Side-chain edits to a minibinder against actin-depolymerizing factor 5

The binder covers a surface of actin-depolymerizing factor 5, from flowering plants (Mesangiospermae), formed by one face of a helix and the nearby N-terminal segment. It is a 63-residue minibinder with two helices. All structures and binding outcomes described here are computed, and none has been measured.

Target sequence: MAMAFKMATTGMRVTDECTSSFMDMKWKKVHRYIVFKIEEKSRKVTVDKVGGAGESYHDLEDSLPVDDCRYAVFDFDFVTVDNCRKSKIFFIAWSPEASKIRAKILYATSKDGLRRVLEGIHYELQATDPTEMGFDIIQDRAK

Starting binder: DMTFDEFEEFATHQVYLMLLKLHDYLKEKFGEDVADEVVTELLRRYKAMIAELRREYERRERQ

Predicted starting complex, target first:
């Protein structure tokens, strides 16, 4: 089966706010993280919350609902062992155990549509509970 | 050349799209609780089937 095979989509349109907020994070460094949500009735992926540059990964973790799915991007800023400052962008698919089965399926199938318009993501995490997206995992991936 | 990971990704995506449509139908006819229960069980069974196929594929790959 060729790598160019086209996959069917759920029809969730990614809003301009999603792409513009991501570009602001990536190029202007004005956001630490962005949380995205599917609005199924309007068939859109929208921005749920924007974290300012002074917020932390912990603030992102606190923003994720225990009983619903989300996507998120996080701009990890760190210093390497040779004192170089680096920035790595993580994509997080949040699908907690307590979320509805329809949401789990909908978010799983809509992920590629969002990923396609968010260019320059370095790493992706799937998380069903907080331990699967702990800051230690972020640090280990970025090394 | 297609890996098992590529096959699984494609197959799972198609099954998930069908489960969303089935969920719509079941919810309309029997209510959300029935739709959730049936789709959850079918997904569990699908995942078990894929795991068995992966084990079979990997066993044959080593031969």
């Amino acid at each position: 089966m060729a790598m160019a095979f086209k996959m069917a989509t759920t029809g969730m349109r990614v809003t301009d706010e999603c792409t513009s907020s991501f570009m602001d994070m990536k190029w202007k460094k004005v956001h630490r993280y962005i949380v995205f949500k599917i609005e199924e009735k309007s068939r859109k992926v929208t921005v749920d919350k924007v974290g300012g540059a002074g917020e932390s990964y912990h603030d992102l973790e606190d923003s994720l609902p225990v009983d619903d799915c989300r996507y998120a991007v996080f701009d990890f800023d760190f210093v390497t062992v040779d004192n170089c400052r680096k920035s790595k962008i993580f994509f997080i698919a949040w699908s907690p155990e307590a979320s509805k089965i329809r949401a789990k399926i909908l978010y799983a199938t809509s992920k590629d549509g969002l990923r396609r318009v968010l260019e320059g993501i370095h790493y992706e995490l799937q998380a069903t509970d907080p331990t699967e997206m702990g800051f230690d995992i972020i640090q280990d991936r970025a090394k | 050349d297609m890996t098992f990971d590529e096959f699984e990704e494609f197959a799972t995506h198609q099954v998930y799209l069908m489960l969303l449509k089935l969920h719509d139908y079941l919810k309309e006819k029997f209510g959300e609780d029935v739709a959730d229960e049936v789709v959850t069980e079918l997904l569990r069974r699908y995942k078990a089937m894929i795991a068995e196929l992966r084990r079979e594929y990997e066993r044959r790959e080593r031969q």

The target helix presents Ile101, Ile105, Leu106, Ala108 and Thr109, together with the charged Arg102 and Asp112; Met7 to Thr10 lie in a loop. The binder's first helix spans this surface, while its second lies beside target Ile101. Each variant edits the binder and is compared with the working design, the best obtained up to that point.

(1) With p.Leu19Lys/p.Glu32Ala, predicted binding is much weaker. Binder Leu19, in the first helix, rests against target Ile105, which lysine only grazes. Alanine in the second helix gives up a faint contact with target Lys100. Placing a charge beside a hydrophobic side chain is the likelier cost, although the edits are not separated.

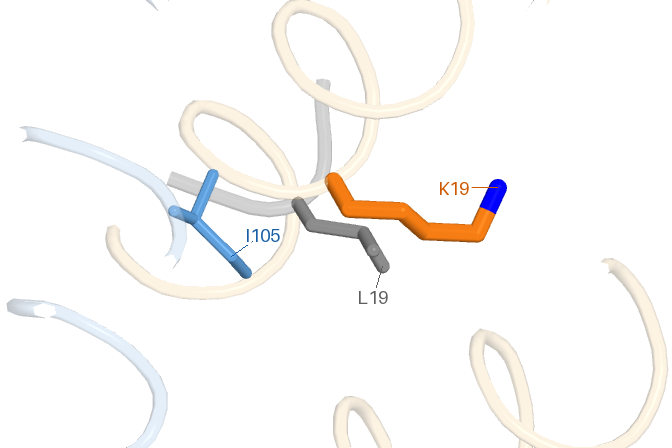
Binder p.Leu19Lys beside target Ile105, with the old side chain gray, the new one orange and target residues blue. Only one of the repeated predictions is pictured each time, with dashes for its possible hydrogen bonds; a bond that most other predictions lack is treated as absent in the text.

(2) The variant p.Glu9Asp/p.Leu43Lys ranks about level with the working design. Shortening binder Glu9 withdraws its negative charge from target Asp112, while lysine at 43, in the second helix, meets target Ile101 and Ile105 as lightly as leucine does. Neither edit removes a substantial contact, and neither is kept.

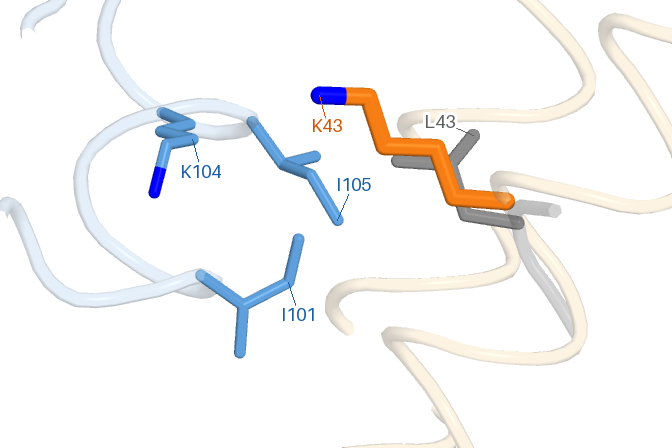
Binder p.Leu43Lys near target Ile101, Lys104 and Ile105.

(3) The calculation disfavors p.Glu6Asp/p.His23Phe/p.Glu32Ala. Phenylalanine lies against target Ile101 and Arg102 but cannot reproduce the hydrogen bond from binder His23 to that arginine. The binder's Leu20 backbone loses its bond to Arg102 as well, and its Asp36 leaves Ile101. Since the other edits remove only marginal contacts, the disturbance around Arg102 is the probable cause.

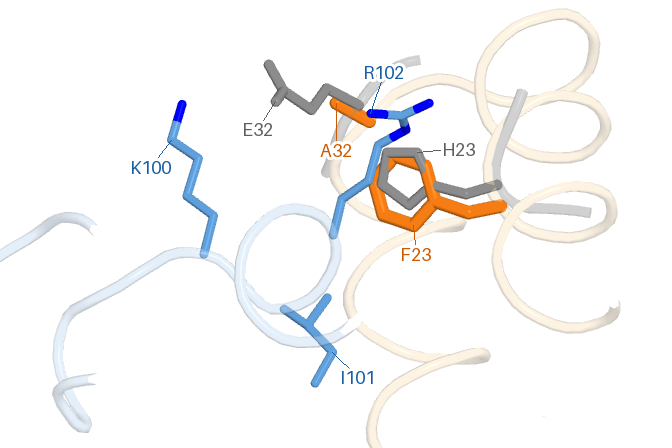
Binder p.His23Phe/p.Glu32Ala near target Lys100, Ile101 and Arg102.

(4) p.Glu9Met/p.Phe10Leu/p.His23Gln comes out far behind in the prediction. Methionine and leucine both reach target Met7, though position 10 loses target Met1, and glutamine preserves a hydrogen bond to target Arg102. Binder Leu20, however, loses its backbone bond to Arg102 and its contact with target Leu106. The helix may be less well seated despite its new contacts.

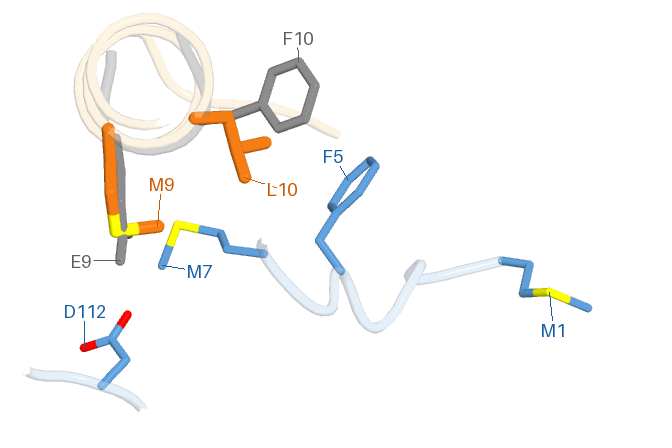
Binder p.Glu9Met/p.Phe10Leu with target Met1, Phe5, Met7 and Asp112.

(5) By the model, p.Leu19Gly/p.Leu20Ala/p.Glu32Trp is far less likely to bind. No reliable complex emerges, so the new contacts cannot be read. The original leucines together cover target Arg102, Ile105 and Leu106, and truncating both plausibly strips away the hydrophobic center of the interface.

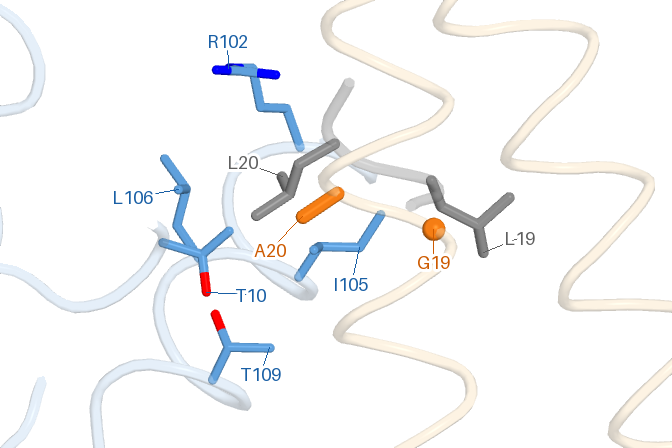
Binder p.Leu19Gly/p.Leu20Ala with target Arg102, Ile105 and Leu106.

(6) p.His13Gln/p.Tyr16Val/p.Leu17Tyr ranks much lower. Binder His13 normally touches target Met7 and Thr109 and hydrogen-bonds to the Ala8 backbone; glutamine merely brushes Ala8. Tyrosine at 17 keeps target Ala8 but loses Thr10 and Thr109, valine at 16 loses target Ala108, and binder Leu19 leaves target Ile105. The loss is spread too widely to assign to one edit.

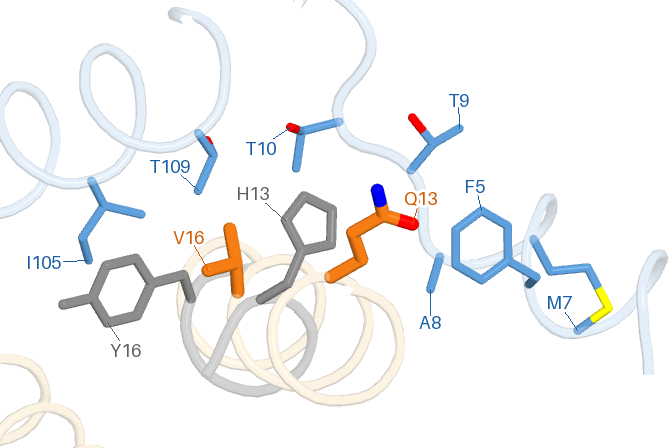
Binder p.His13Gln/p.Tyr16Val with target Met7, Ala8, Ile105 and Thr109.

(7) Predicted binding is weaker for p.Phe10Val/p.Leu17Asn/p.Asp24Tyr. Polar asparagine hardly engages target Ala8, Thr10 and Thr109, where leucine fits closely, and tyrosine abolishes the salt bridge from binder Asp24 to target Arg102. Valine retains target Phe5 but not Met1. Lost packing and lost charge pairing could both contribute.

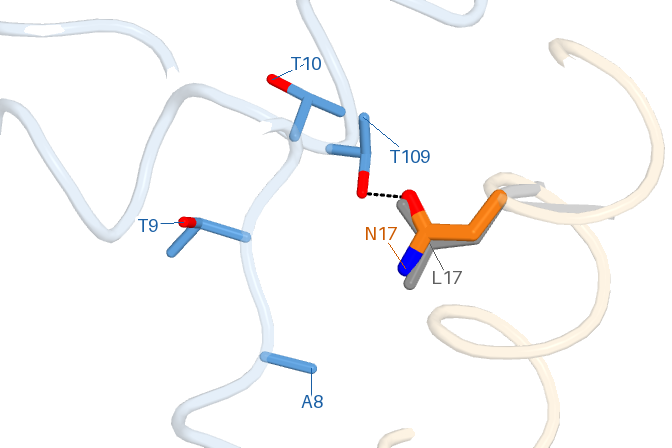
Binder p.Leu17Asn among target Ala8, Thr9, Thr10 and Thr109.

(8) p.Tyr16Phe/p.Leu19Phe leaves predicted binding essentially unchanged and is not adopted. The ring at 16 still covers target Ile105, Ala108 and Thr109, and phenylalanine at 19 takes over leucine's contact with Ile105. The tyrosine hydroxyl appears dispensable, and position 19 seems to accept a larger hydrophobic group.

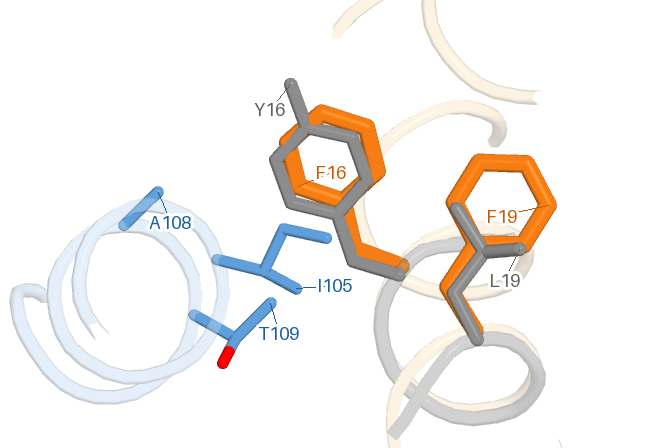
Binder p.Tyr16Phe/p.Leu19Phe against target Ile105, Ala108 and Thr109.

(9) p.Gln14Tyr/p.Asp36Pro is disfavored by the calculation. Where glutamine only skims target Ala8, tyrosine engages Met7 and Ala8 and bonds to the latter's backbone. Proline, however, loosens the contact with target Ile101, and binder Leu20 and His23 both lose their hydrogen bonds to target Arg102. Proline may distort the second helix, outweighing the gains at the loop.

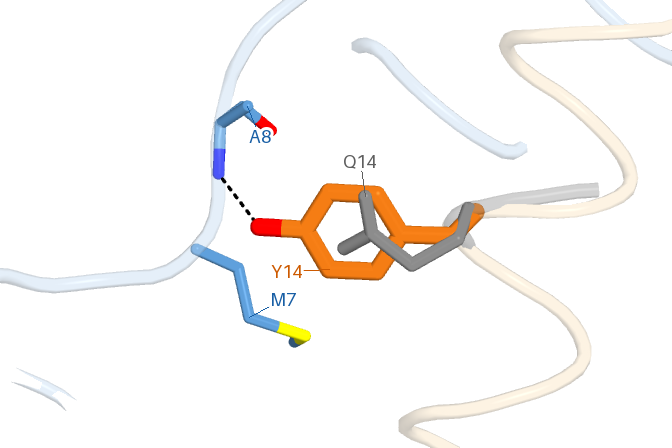
Binder p.Gln14Tyr beside target Met7 and Ala8.

(10) The prediction is about the same with p.Glu6Asp/p.Tyr16Phe, which is set aside. Aspartate drops a fleeting contact with target Met3, and phenylalanine again matches tyrosine against target Ile105, Ala108 and Thr109. This supports His23Phe or Glu32Ala, more than Glu6Asp, as the source of the loss in variant 3.

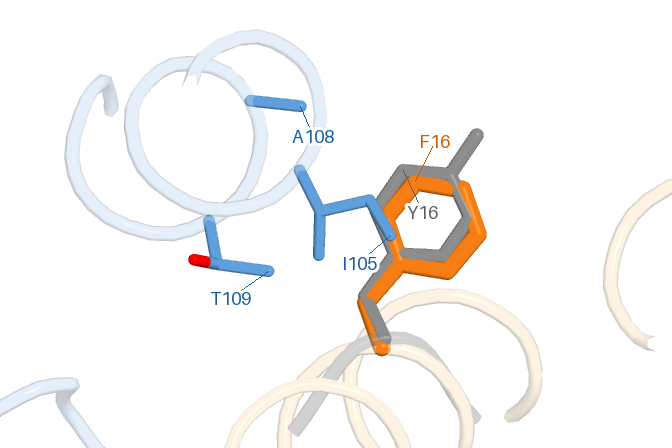
Binder p.Tyr16Phe against target Ile105, Ala108 and Thr109.

(11) p.Glu32Trp/p.Thr40Phe ranks lower. Tryptophan replaces a faint contact with target Lys100 by leaning on target Arg102, while position 40 remains at the margin of target Ile101. Binder Lys27 now sits near Arg102, and repulsion between these positive charges may offset the added contact.

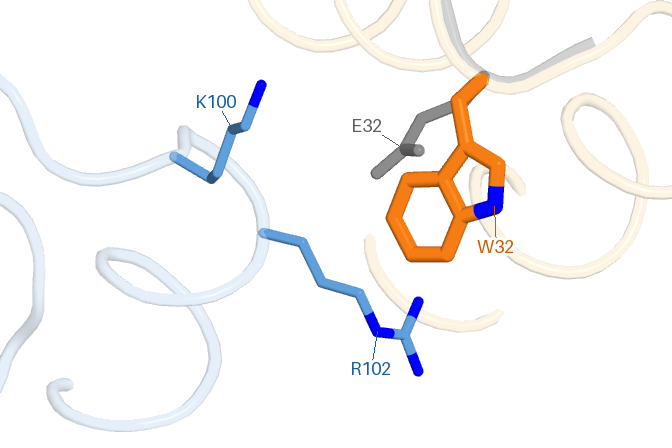
Binder p.Glu32Trp near target Lys100 and Arg102.

(12) Predicted binding is stronger with p.Gln14Asn/p.Tyr16Gly, which becomes the working design. Asparagine makes no lasting target contact, and glycine surrenders most of the ring's coverage of target Ile105, Ala108 and Thr109. Binder Leu43 closes onto Ile105, but it also does so in variants 1 and 6. Removing the ring may let the helices settle better; the contacts alone do not explain the gain.

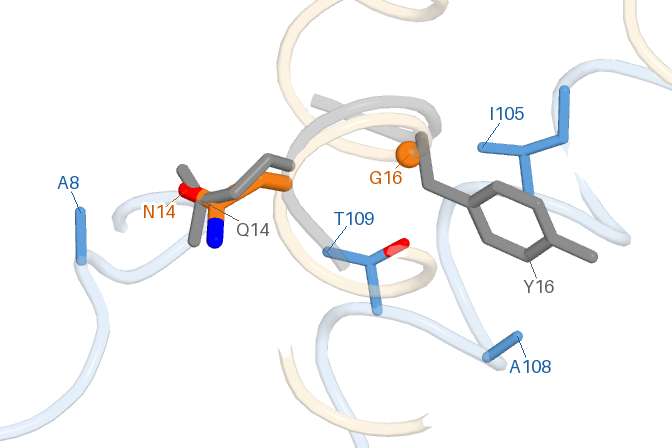
Binder p.Gln14Asn/p.Tyr16Gly with target Ala8, Ile105, Ala108 and Thr109.

(13) p.Glu9Leu/p.Phe10Ser/p.Leu17Glu falls far behind in the prediction. The binder shifts position, with leucine meeting target Asp112 and Arg116 and serine losing target Met7. Glutamate abandons Leu17's place among target Ala8, Thr9, Thr10 and Thr109 for a salt bridge to target Arg43. Binder His23 also loses its bond to target Arg102. The polar replacements probably remove hydrophobic anchors that fix the orientation.

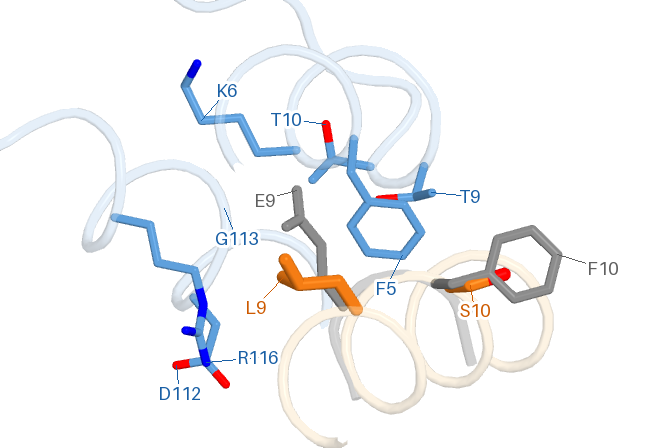
Binder p.Glu9Leu/p.Phe10Ser near target Thr9, Asp112 and Arg116, with the old binder laid onto the new pose.

(14) The model finds p.Glu9Gln/p.Leu17Ala/p.Leu19Val much less likely to bind. Glutamine turns the like-charge pairing with target Asp112 into a hydrogen bond. Alanine, though, scarcely reaches target Ala8 and Thr109, and valine falls short of target Ile105. Both remain nonpolar, which suggests that reach matters here as well as hydrophobicity.

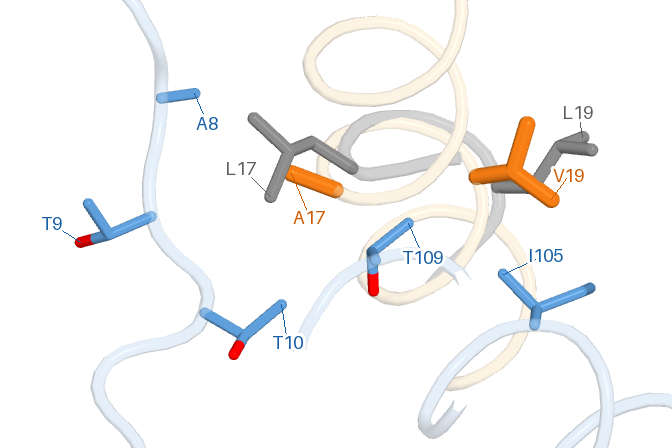
Binder p.Leu17Ala/p.Leu19Val with target Ala8, Thr10, Ile105 and Thr109.

(15) With p.Glu32Trp/p.Thr40Asp, predicted binding is weaker. Tryptophan again lies on target Arg102, binder Lys27 again approaches that charge, and aspartate stays as peripheral to target Ile101 as threonine. The same result with such different residues at 40 points toward the tryptophan, without isolating it.

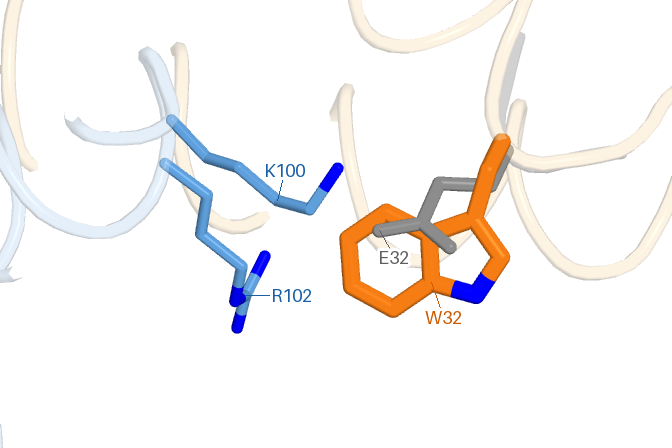
Binder p.Glu32Trp beside target Lys100 and Arg102.

(16) p.Leu43Tyr/p.Tyr57His ranks about equal and is not retained. Tyrosine extends the contact at 43 from target Ile105 to Ile101, while position 57 stays clear of the target. Meanwhile, binder His13 loses its bond to the target Ala8 backbone and binder Leu17 slips off that residue, so gains and losses may cancel.

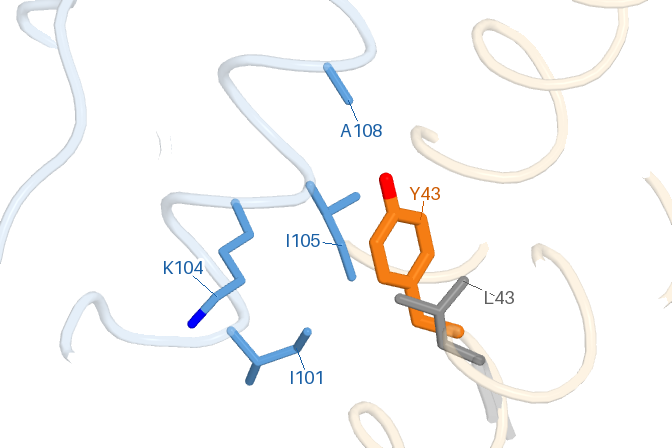
Binder p.Leu43Tyr with target Ile101, Lys104, Ile105 and Ala108.

(17) p.Glu9Phe/p.Thr12Ser/p.Leu43Tyr comes out ahead in the prediction and becomes the working design. Phenylalanine removes the negative charge beside target Asp112 and lies against both it and Met7. Tyrosine spans target Ile101 and Ile105, this time with the loop contacts intact; position 12 makes no steady contact before or after. The rings may help jointly, since Tyr43 brings no gain in variant 16.

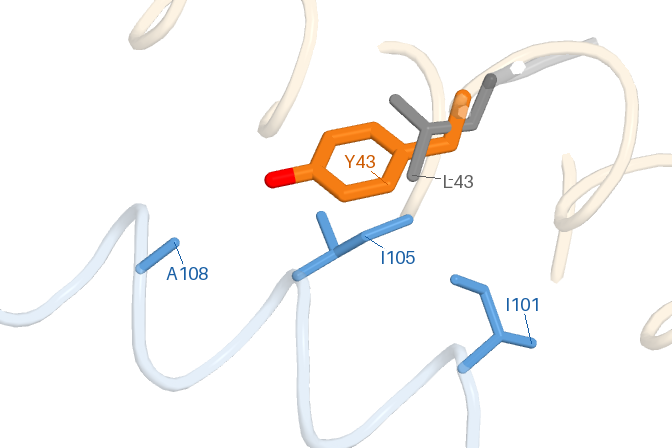
Binder p.Leu43Tyr against target Ile101, Ile105 and Ala108.

(18) The calculation strongly disfavors p.Phe10Glu/p.His13Phe/p.Tyr43Leu. Glutamate loses target Met7, phenylalanine at 13 touches the target loop without histidine's bond to the Ala8 backbone, and leucine relinquishes target Ile101. The binder moves, pulling its Leu17 off target Thr9 and Thr109. Because leucine at 43 serves in earlier working designs, the edits facing the loop are the likelier cause.

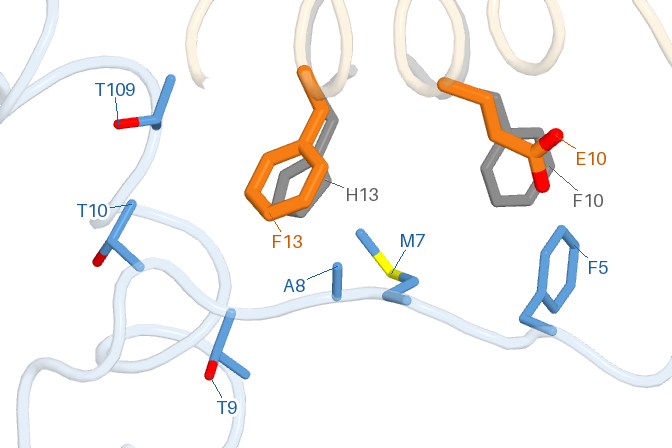
Binder p.Phe10Glu/p.His13Phe with target Phe5, Met7, Ala8 and Thr109.

(19) Predicted binding is far weaker for p.Leu20Arg/p.Asp36Glu/p.Val39Thr, and the model cannot place the binder with confidence. Leu20 ordinarily nestles among target Arg102, Ile105 and Leu106, so arginine would put a positive charge into a largely hydrophobic site beside another arginine. The second-helix edits, both near target Ile101, may also contribute.

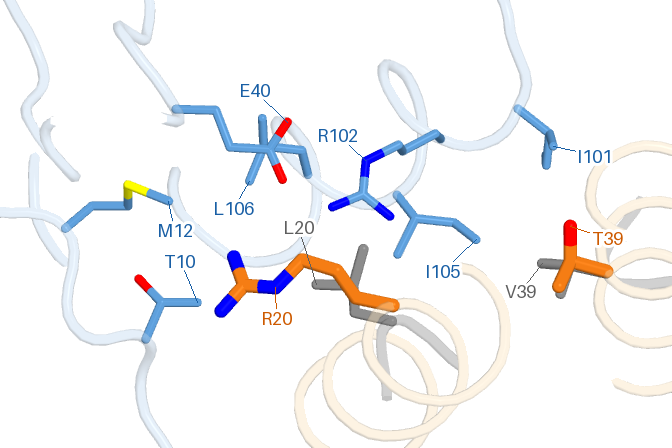
Binder p.Leu20Arg/p.Val39Thr with target Ile101, Arg102, Ile105 and Leu106.

The best design overall is variant 17, which carries p.Glu9Phe/p.Thr12Ser/p.Gln14Asn/p.Tyr16Gly/p.Leu43Tyr relative to the start. It ranks higher than the starting binder, and its interface is modelled with confidence.

Final binder: DMTFDEFEFFASHNVGLMLLKLHDYLKEKFGEDVADEVVTELYRRYKAMIAELRREYERRERQ

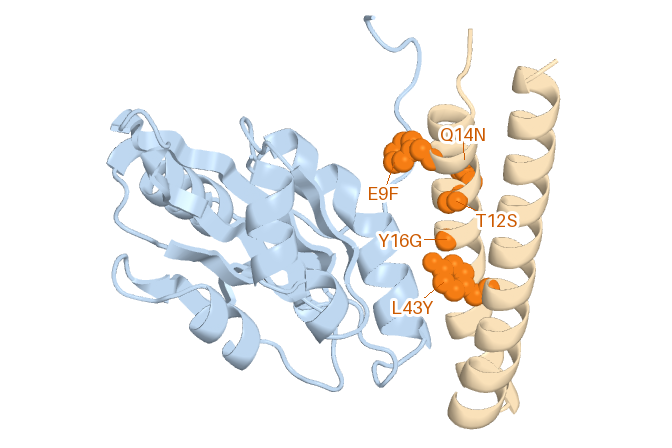
The final complex, with the target pale blue, the binder pale orange and side chains that differ from the start as orange spheres.

Against this target, the predictions favor a hydrophobic center on the binder's first helix: leucine at 17 between the target loop and Thr109, leucine at 20 against target Ile105 and Leu106, and leucine or phenylalanine at 19 against Ile105. Polar anchors flank it, with binder His13 bonding to the target Ala8 backbone and binder His23, Asp24 and the Leu20 backbone holding target Arg102. At the edges, the favored design places aromatic rings at 9 and 10 over target Met7, Asp36 against target Ile101, and tyrosine at 43 across Ile101 and Ile105. Position 16 needs no large side chain.

The calculations disfavor variants that shorten or charge the central leucines, make position 10 polar, replace either histidine, or introduce tryptophan at 32 or proline at 36. These preferences are inferred from combined edits, but together they suggest that new contacts seldom compensate for disturbing the binder's hold on the target loop and Arg102.